The starting design is an antibody Fv modelled against a helix-turn-helix DNA binding domain protein. Its heavy chain lies across the target's helices, while its light chain reaches around a neighbouring loop. All structures and binding effects described here come from computation, and none has been measured.

Target sequence: MTTITARPLHVIADEIKRDWAKPYYGAVPYLDAMAALGDIDERYGCDSAESIVLHFLANSGTWRGAVARRIKKELTEILG

Starting design: VH: QVQLVQSGAEVKKPGSSVKVSCKASGYKRRDSFIHWVRQAPGQGLEWMGEIFVEWDLTDYNQRFKGRVTITADESTSTAYMELSSLRSEDTAVYYCARMLYQNRTYFDIWGQGTLVTVSS VL: DIVMTQTPLSLSVTPGQPASISCRSSQSLFSIFKGDLLHWYLQKPGQSPQLLIYEASKRASGVPDRFSGSGSGTDFTLKISRVEAEDVGVYYCMQGKQRRRTFGQGTKLEIK

The predicted pose of the binder on its target:
Amino acid sequence: MTTITARPLHVIADEIKRDWAKPYYGAVPYLDAMAALGDIDERYGCDSAESIVLHFLANSGTWRGAVARRIKKELTEILG
Amino acid sequence: QVQLVQSGAEVKKPGSSVKVSCKASGYKRRDSFIHWVRQAPGQGLEWMGEIFVEWDLTDYNQRFKGRVTITADESTSTAYMELSSLRSEDTAVYYCARMLYQNRTYFDIWGQGTLVTVSS
Amino acid sequence: DIVMTQTPLSLSVTPGQPASISCRSSQSLFSIFKGDLLHWYLQKPGQSPQLLIYEASKRASGVPDRFSGSGSGTDFTLKISRVEAEDVGVYYCMQGKQRRRTFGQGTKLEIK
Repeated sequence: MTTITARPLHVIADEIKRDWAKPYYGAVPYLDAMAALGDIDERYGCDSAESIVLHFLANSGTWRGAVARRIKKELTEILG
Repeated sequence: QVQLVQSGAEVKKPGSSVKVSCKASGYKRRDSFIHWVRQAPGQGLEWMGEIFVEWDLTDYNQRFKGRVTITADESTSTAYMELSSLRSEDTAVYYCARMLYQNRTYFDIWGQGTLVTVSS
Repeated sequence: DIVMTQTPLSLSVTPGQPASISCRSSQSLFSIFKGDLLHWYLQKPGQSPQLLIYEASKRASGVPDRFSGSGSGTDFTLKISRVEAEDVGVYYCMQGKQRRRTFGQGTKLEIK
């Protein structure tokens, strides 16, 4: 039996920052918040990790390429 | 200029399904959410679910679990809400509403509504 | 789920007089990213809902300045400084904090 464990959000955020050198300004606050989070059930102050990831995705439309497609798919799977 | 135009009223029998369409004009739909909200006669607004069109990412009100399916067709700029196993209590006006991506959490544009009547 | 409670549920107002509608949420609607995620809609008779106020206090485009919103956290108020005949309808608050949106029960405004 193979168990697949989601990567921590801060690990994903680091890879995003390496691939998306100049993130769209609307995504930056959410990306920075993801860098402080582990799993999707955590909270960032009064905001849920789920909300933060969703809003990152909603503001990621100009981030393109193979890495972007893979990570966006990964994040949508984390959101369910 | 920017509109959501819904399909016309329908009369359905209990146990059947209905599929309401919501066509966007005047903007590209990929980077927006379409929400579905219903209103029974004389009643308030009840959220049914959402779709983030770009990623086909859906979420549903648990109250409708297993009966509602929301989809989108980017080629026609149209979202759909299908409600199955209809009951008389499902008689309502069904609205689609747009939420733009960029940090919005409110609905800025609503469709005109689609009356679905479920009667035997 | 976040429960939204409106008071009053019905309001009868003499033209030209002020009106005030309260909305309370079971949890704070504050986001450090966007402020208070409380929105107000008006549904005029026979029409779809339309956005009036977003993020607690911001008027939507084309909304007259006699409409104002205030409040924070869990307590919010919509005020109409001078009610006009075209203001009749049902007013709904809605929270945008959670993916699943919830509405208040509605406040029906009538002219007496």

Residues are numbered sequentially along each chain, not by an antibody convention. Heavy CDR-H2 covers target Leu57, Ala58, Lys72, Thr76 and Leu79, and heavy CDR-H3 reaches target Tyr30 and Asn59. Light CDR-L1 meets the target loop bearing Tyr44, Cys46 and Asp47. Each variant is made from, and compared with, the best design so far, called the incumbent.

The first variant is heavy W55L + Y101N. Heavy Trp55 rests against target Lys72 and Thr76, and heavy Tyr101 against target Ala58. Toward the target, the variant is predicted to be the stronger binder, and it becomes the incumbent. Heavy Leu55 meets target Leu57 and Lys72, while heavy Asn101 makes no consistent contact. Nearby, heavy Glu54 gains a salt bridge to target Lys72, and heavy Leu57 reaches target Thr76. Removing the bulky indole may let CDR-H2 settle closer, although neither replacement is tested alone.

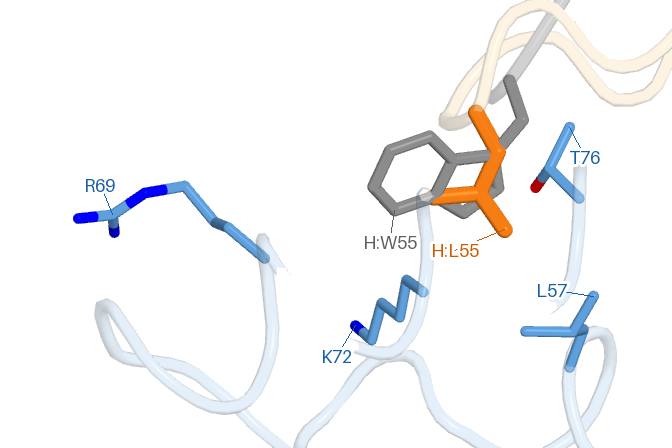
Heavy W55L, with the old side chain gray, the new one orange, and target Leu57, Arg69, Lys72 and Thr76 blue. Here and below, any dashes link polar atoms that lie close in one sampled model; the text goes by what most predictions agree on, which may be fewer bonds.

Heavy Q102G + light F33L alters a glutamine touching target Ala58 and a ring nestled among target Pro29, Tyr30, Tyr44, Asp47 and Ile52. Predicted affinity turns out lower. Light Leu33 retains only target Tyr30, and heavy Gly102 merely grazes the surface. Light Lys34 gains a hydrogen bond to target His55, but heavy Asn103 loses its bond to target Asn59. Leucine probably fills the largely hydrophobic pocket less well than phenylalanine.

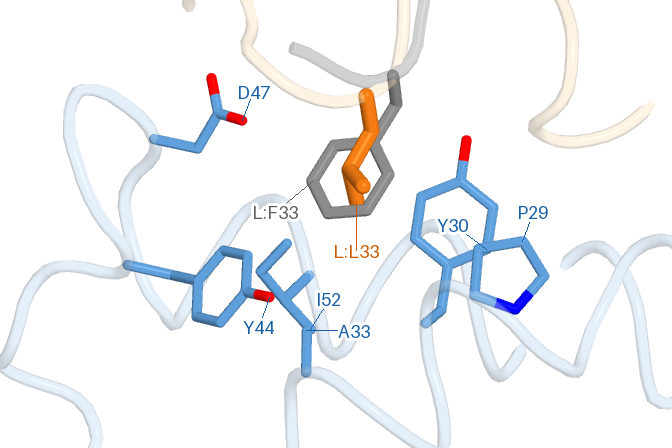
Light F33L among target Pro29, Tyr30, Ala33, Tyr44, Asp47 and Ile52.

In heavy Q102S + light R99K, the same glutamine changes along with a CDR-L3 arginine that lies against target Leu54 and forms a salt bridge with target Glu50. Computed affinity falls sharply, and no reliable bound arrangement emerges. Lysine keeps the charge, so arginine's reach and broad guanidinium group may matter, though the serine could share the blame.

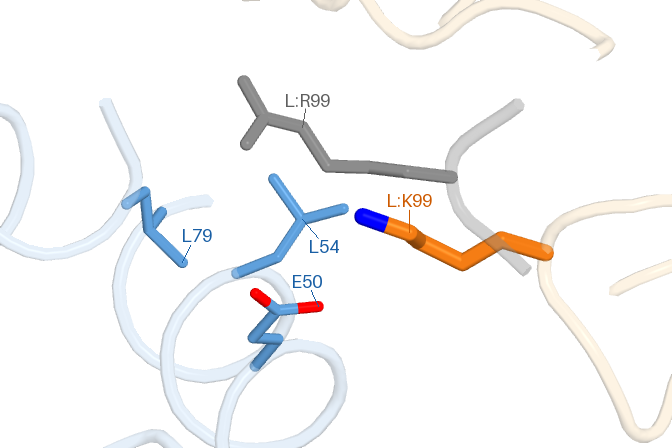
Light R99K with target Glu50, Leu54 and Leu79.

Heavy T105N + light F30Y replaces a threonine that brushes target His55 and a phenylalanine that covers target Cys46. Predicted binding stays about level, and the incumbent is retained. Both new residues repeat the old contacts, suggesting that the ring works equally well with an added hydroxyl.

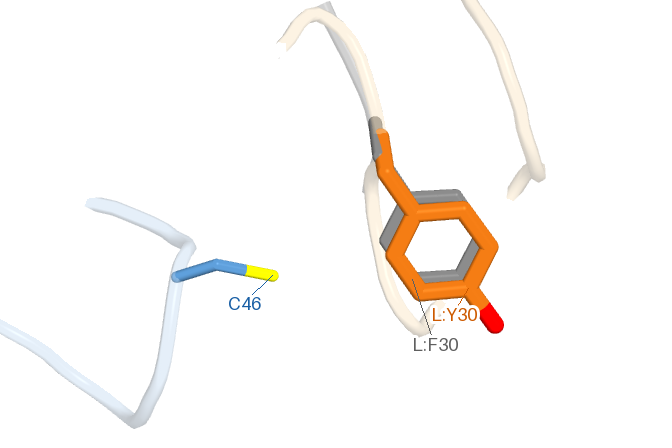
Light F30Y beside target Cys46.

Heavy F33Y + light F30D changes a CDR-H1 ring seated on target Leu54 and Ala58, together with the ring over target Cys46. The pair is expected to render the binder far less potent, and its position on the target becomes uncertain. Aspartate would bring negative charge near target Asp47, while the tyrosine hydroxyl might be buried without a partner. Either could be costly.

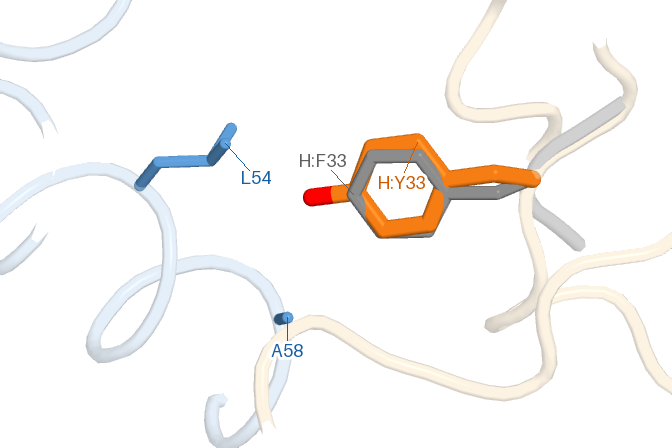
Heavy F33Y, laid onto the earlier design's pose, with target Leu54 and Ala58.

The heavy L57T + light F30R variant exchanges the leucine touching target Thr76 and Leu79 and, again, the ring over target Cys46. It is predicted to be much the weaker binder, with no dependable model of the complex. Threonine may be too short and polar for its patch, and arginine may be a poor substitute for a flat, nonpolar ring.

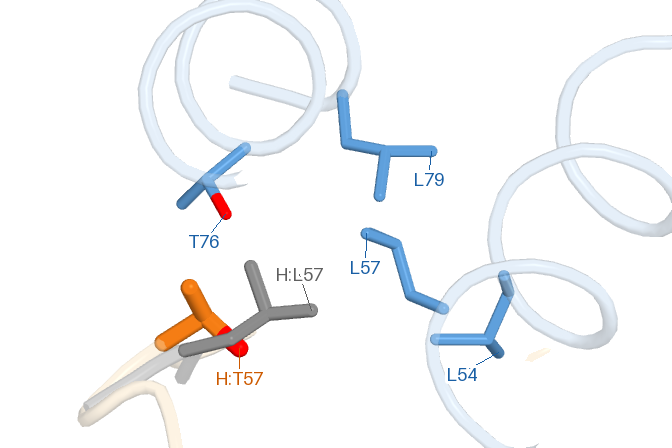
Heavy L57T with target Leu54, Leu57, Thr76 and Leu79.

Heavy N103R + light I32T involves two hydrogen-bonding residues. Heavy Asn103 bonds to target Asn59, while light Ile32 makes a backbone bond with target Asp47 and leans on target Tyr44. Modelled affinity comes out lower. Heavy Arg103 only skims target Tyr30. Light Thr32 keeps the backbone bond and adds another to target Asp47, but leaves target Tyr44. The added bond apparently cannot repay the lost contacts.

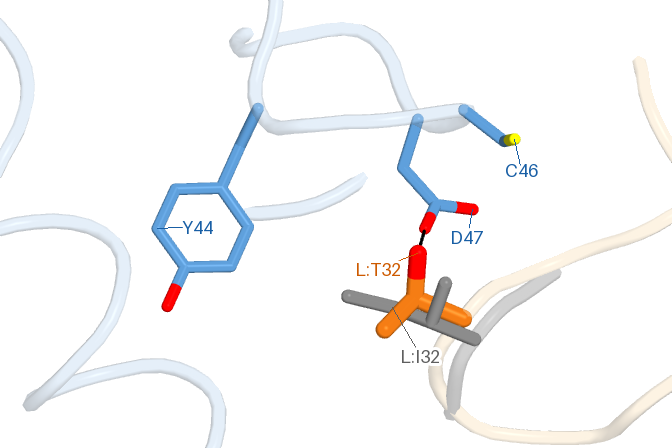
Light I32T with target Tyr44, Cys46 and Asp47.

Heavy Q102G + N103R modifies the CDR-H3 neighbours that contact target Ala58 and Asn59. Predicted affinity holds roughly steady, so the incumbent stays. Heavy Gly102 makes a backbone hydrogen bond with target His55, perhaps offsetting the merely glancing contacts of heavy Arg103. That both are tolerated together points toward light F33L and light I32T as the earlier liabilities, without proving it.

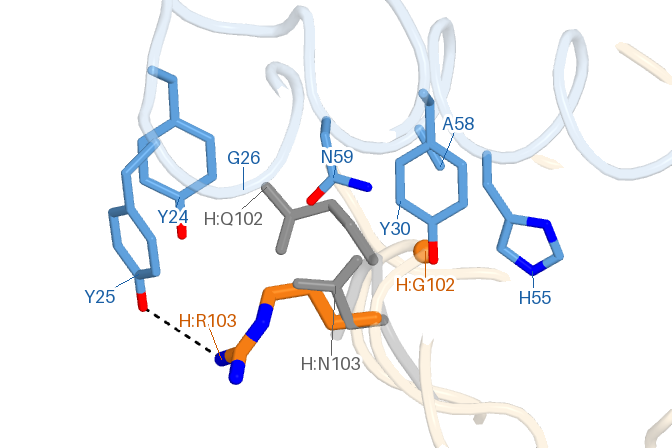
Heavy Q102G + N103R with target residues including Tyr24, Tyr30, His55, Ala58 and Asn59.

Heavy M99A + R104P replaces two CDR-H3 residues that have no consistent contact with the target. Predicted binding goes up markedly, and both replacements are carried forward. Heavy Pro104 now sits against target His55, heavy Ala99 remains out of contact, and heavy Asn103 loses its bond to target Asn59. These contacts hardly explain so large a gain; a more suitable loop shape or the removal of a positive charge may contribute.

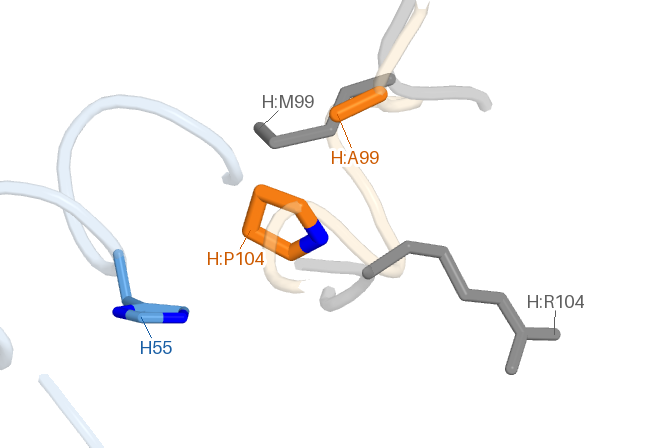
Heavy M99A + R104P with target His55.

Heavy F33I + E54L exchanges the ring on target Leu54 and Ala58 and the glutamate paired with target Lys72. The result is expected to be a far less potent binder. Neither new residue holds a contact. Heavy Phe52 shifts from target Leu57 to target Leu54, and heavy Leu55 loses target Lys72, suggesting that the disturbance spreads across the patch.

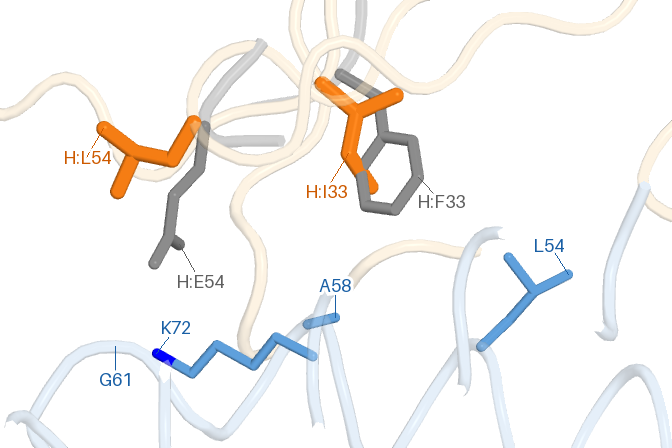
Heavy F33I + E54L with target Leu54, Ala58, Gly61 and Lys72.

The light F33T + R99K variant alters the ring in the pocket around target Tyr30 and Tyr44 and the arginine paired with target Glu50. It is computed to be much weaker and cannot be placed reliably on the target. Threonine is probably too small for the pocket. Both variants carrying light Lys99 fare badly, although neither isolates it.

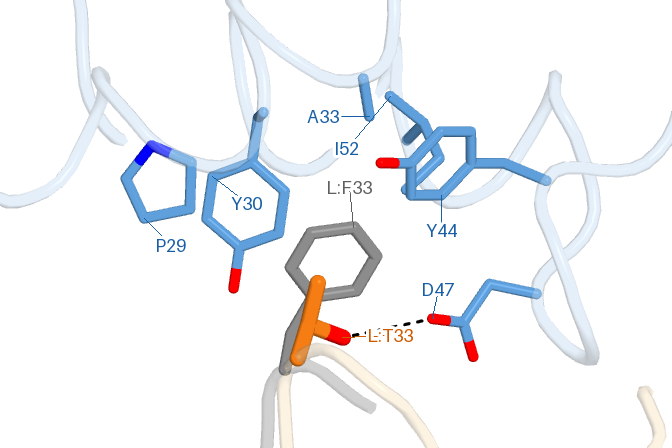
Light F33T among target Pro29, Tyr30, Ala33, Tyr44, Asp47 and Ile52.

Heavy P104A + light S31I replaces the proline against target His55 and a serine hydrogen-bonded to target Asp47. Predicted affinity proves far lower, leaving no trustworthy contacts to inspect. Isoleucine lacks the serine's hydroxyl and might crowd the target loop, while alanine could loosen CDR-H3.

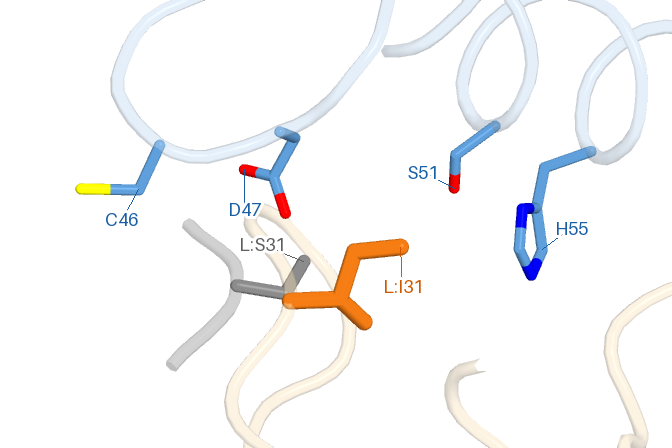
Light S31I with target Cys46, Asp47, Ser51 and His55.

Heavy R29L + P104A changes the same proline along with a CDR-H1 arginine that has no regular target partner. Computed affinity rises, and this variant becomes the incumbent. Heavy Leu29 makes no stable contact and heavy Ala104 only brushes target His55, so the contacts do not explain the gain. Proline appears dispensable, which makes light S31I the likelier cause of the preceding loss.

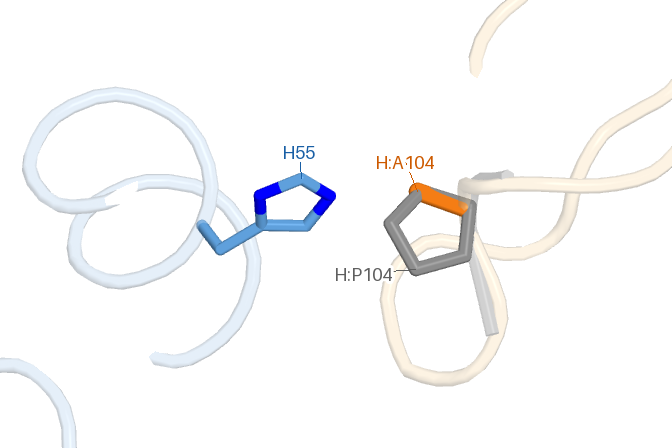
Heavy P104A beside target His55.

Heavy F52L + L57Y replaces the ring on target Leu57 and Ala58 and the leucine on target Thr76 and Leu79. Predicted binding stays essentially put, and neither replacement is kept. Heavy Leu52 preserves the ring's contacts. Heavy Tyr57 adds contact with target Leu54 and a hydrogen bond to the backbone of target Gly80, but the salt bridge from heavy Glu54 to target Lys72 disappears. The gains and the loss may cancel.

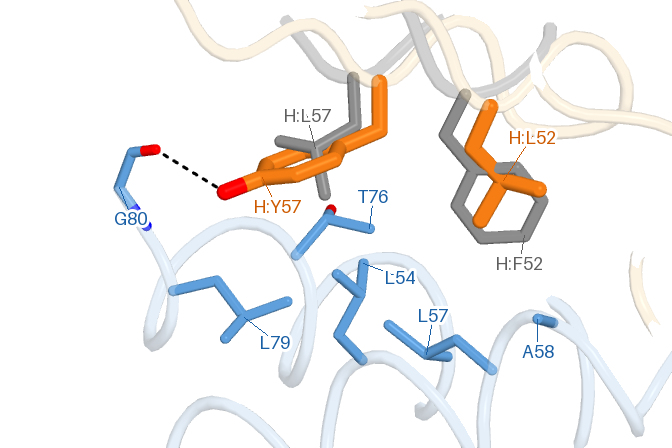
Heavy F52L + L57Y with target Leu54, Leu57, Ala58, Thr76, Leu79 and Gly80.

Heavy F52K + L55N changes that same ring and the leucine touching target Leu57, Lys72 and Thr76. The pair is predicted to leave the binder far less potent, with no well-defined binding mode. Charged and polar groups are probably expensive to strip of water against target Leu57.

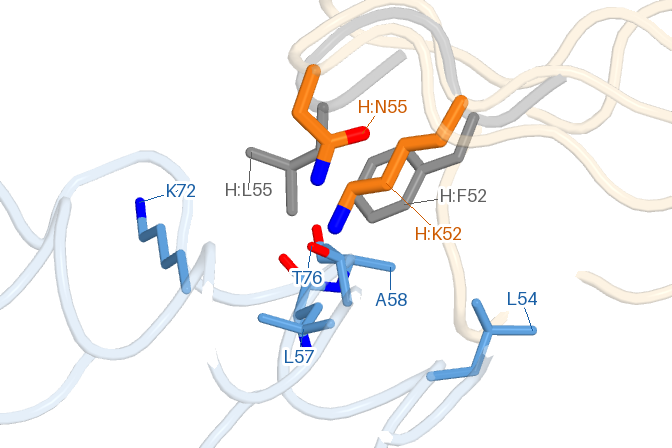
Heavy F52K + L55N, laid onto the earlier design's pose, with target Leu54, Leu57, Ala58, Lys72 and Thr76.

The best design overall carries heavy R29L + W55L + M99A + Y101N + R104A and an unchanged light chain. It is predicted to bind far better than the start, through a confidently modelled interface in which heavy Asn101 now touches target Ala58 and heavy Gln102 touches target Tyr24.

Final design: VH: QVQLVQSGAEVKKPGSSVKVSCKASGYKLRDSFIHWVRQAPGQGLEWMGEIFVELDLTDYNQRFKGRVTITADESTSTAYMELSSLRSEDTAVYYCARALNQNATYFDIWGQGTLVTVSS VL: DIVMTQTPLSLSVTPGQPASISCRSSQSLFSIFKGDLLHWYLQKPGQSPQLLIYEASKRASGVPDRFSGSGSGTDFTLKISRVEAEDVGVYYCMQGKQRRRTFGQGTKLEIK

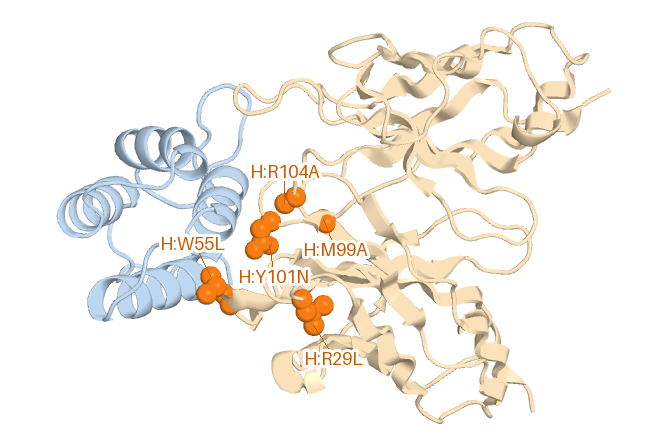
The final complex, with the target pale blue, the binder pale orange, and side chains that differ from the start as orange spheres.

For this target, the predictions favor nonpolar cover over the helical surface formed by its Leu54, Leu57, Ala58, Thr76 and Leu79. Heavy Phe33, Phe52, Leu55 and Leu57 supply it, with heavy Glu54 pairing with target Lys72 alongside. Heavy Leu52 and Tyr57 are an acceptable alternative when introduced together. Heavy CDR-H3 is more permissive, and the favored designs have compact residues at its positions 99 and 104.

On the light chain, the predictions favor an aromatic ring at position 30, a small hydrogen-bonding serine at 31, a hydrophobic isoleucine at 32, a pocket-filling phenylalanine at 33, and arginine at 99 facing target Glu50. With the caution that every replacement is tested in a pair, they argue against shrinking Phe33 on either chain, placing charge at light 30 or bulk at light 31, substituting lysine for light Arg99, and putting charged or small polar side chains in place of the heavy chain's hydrophobic contacts.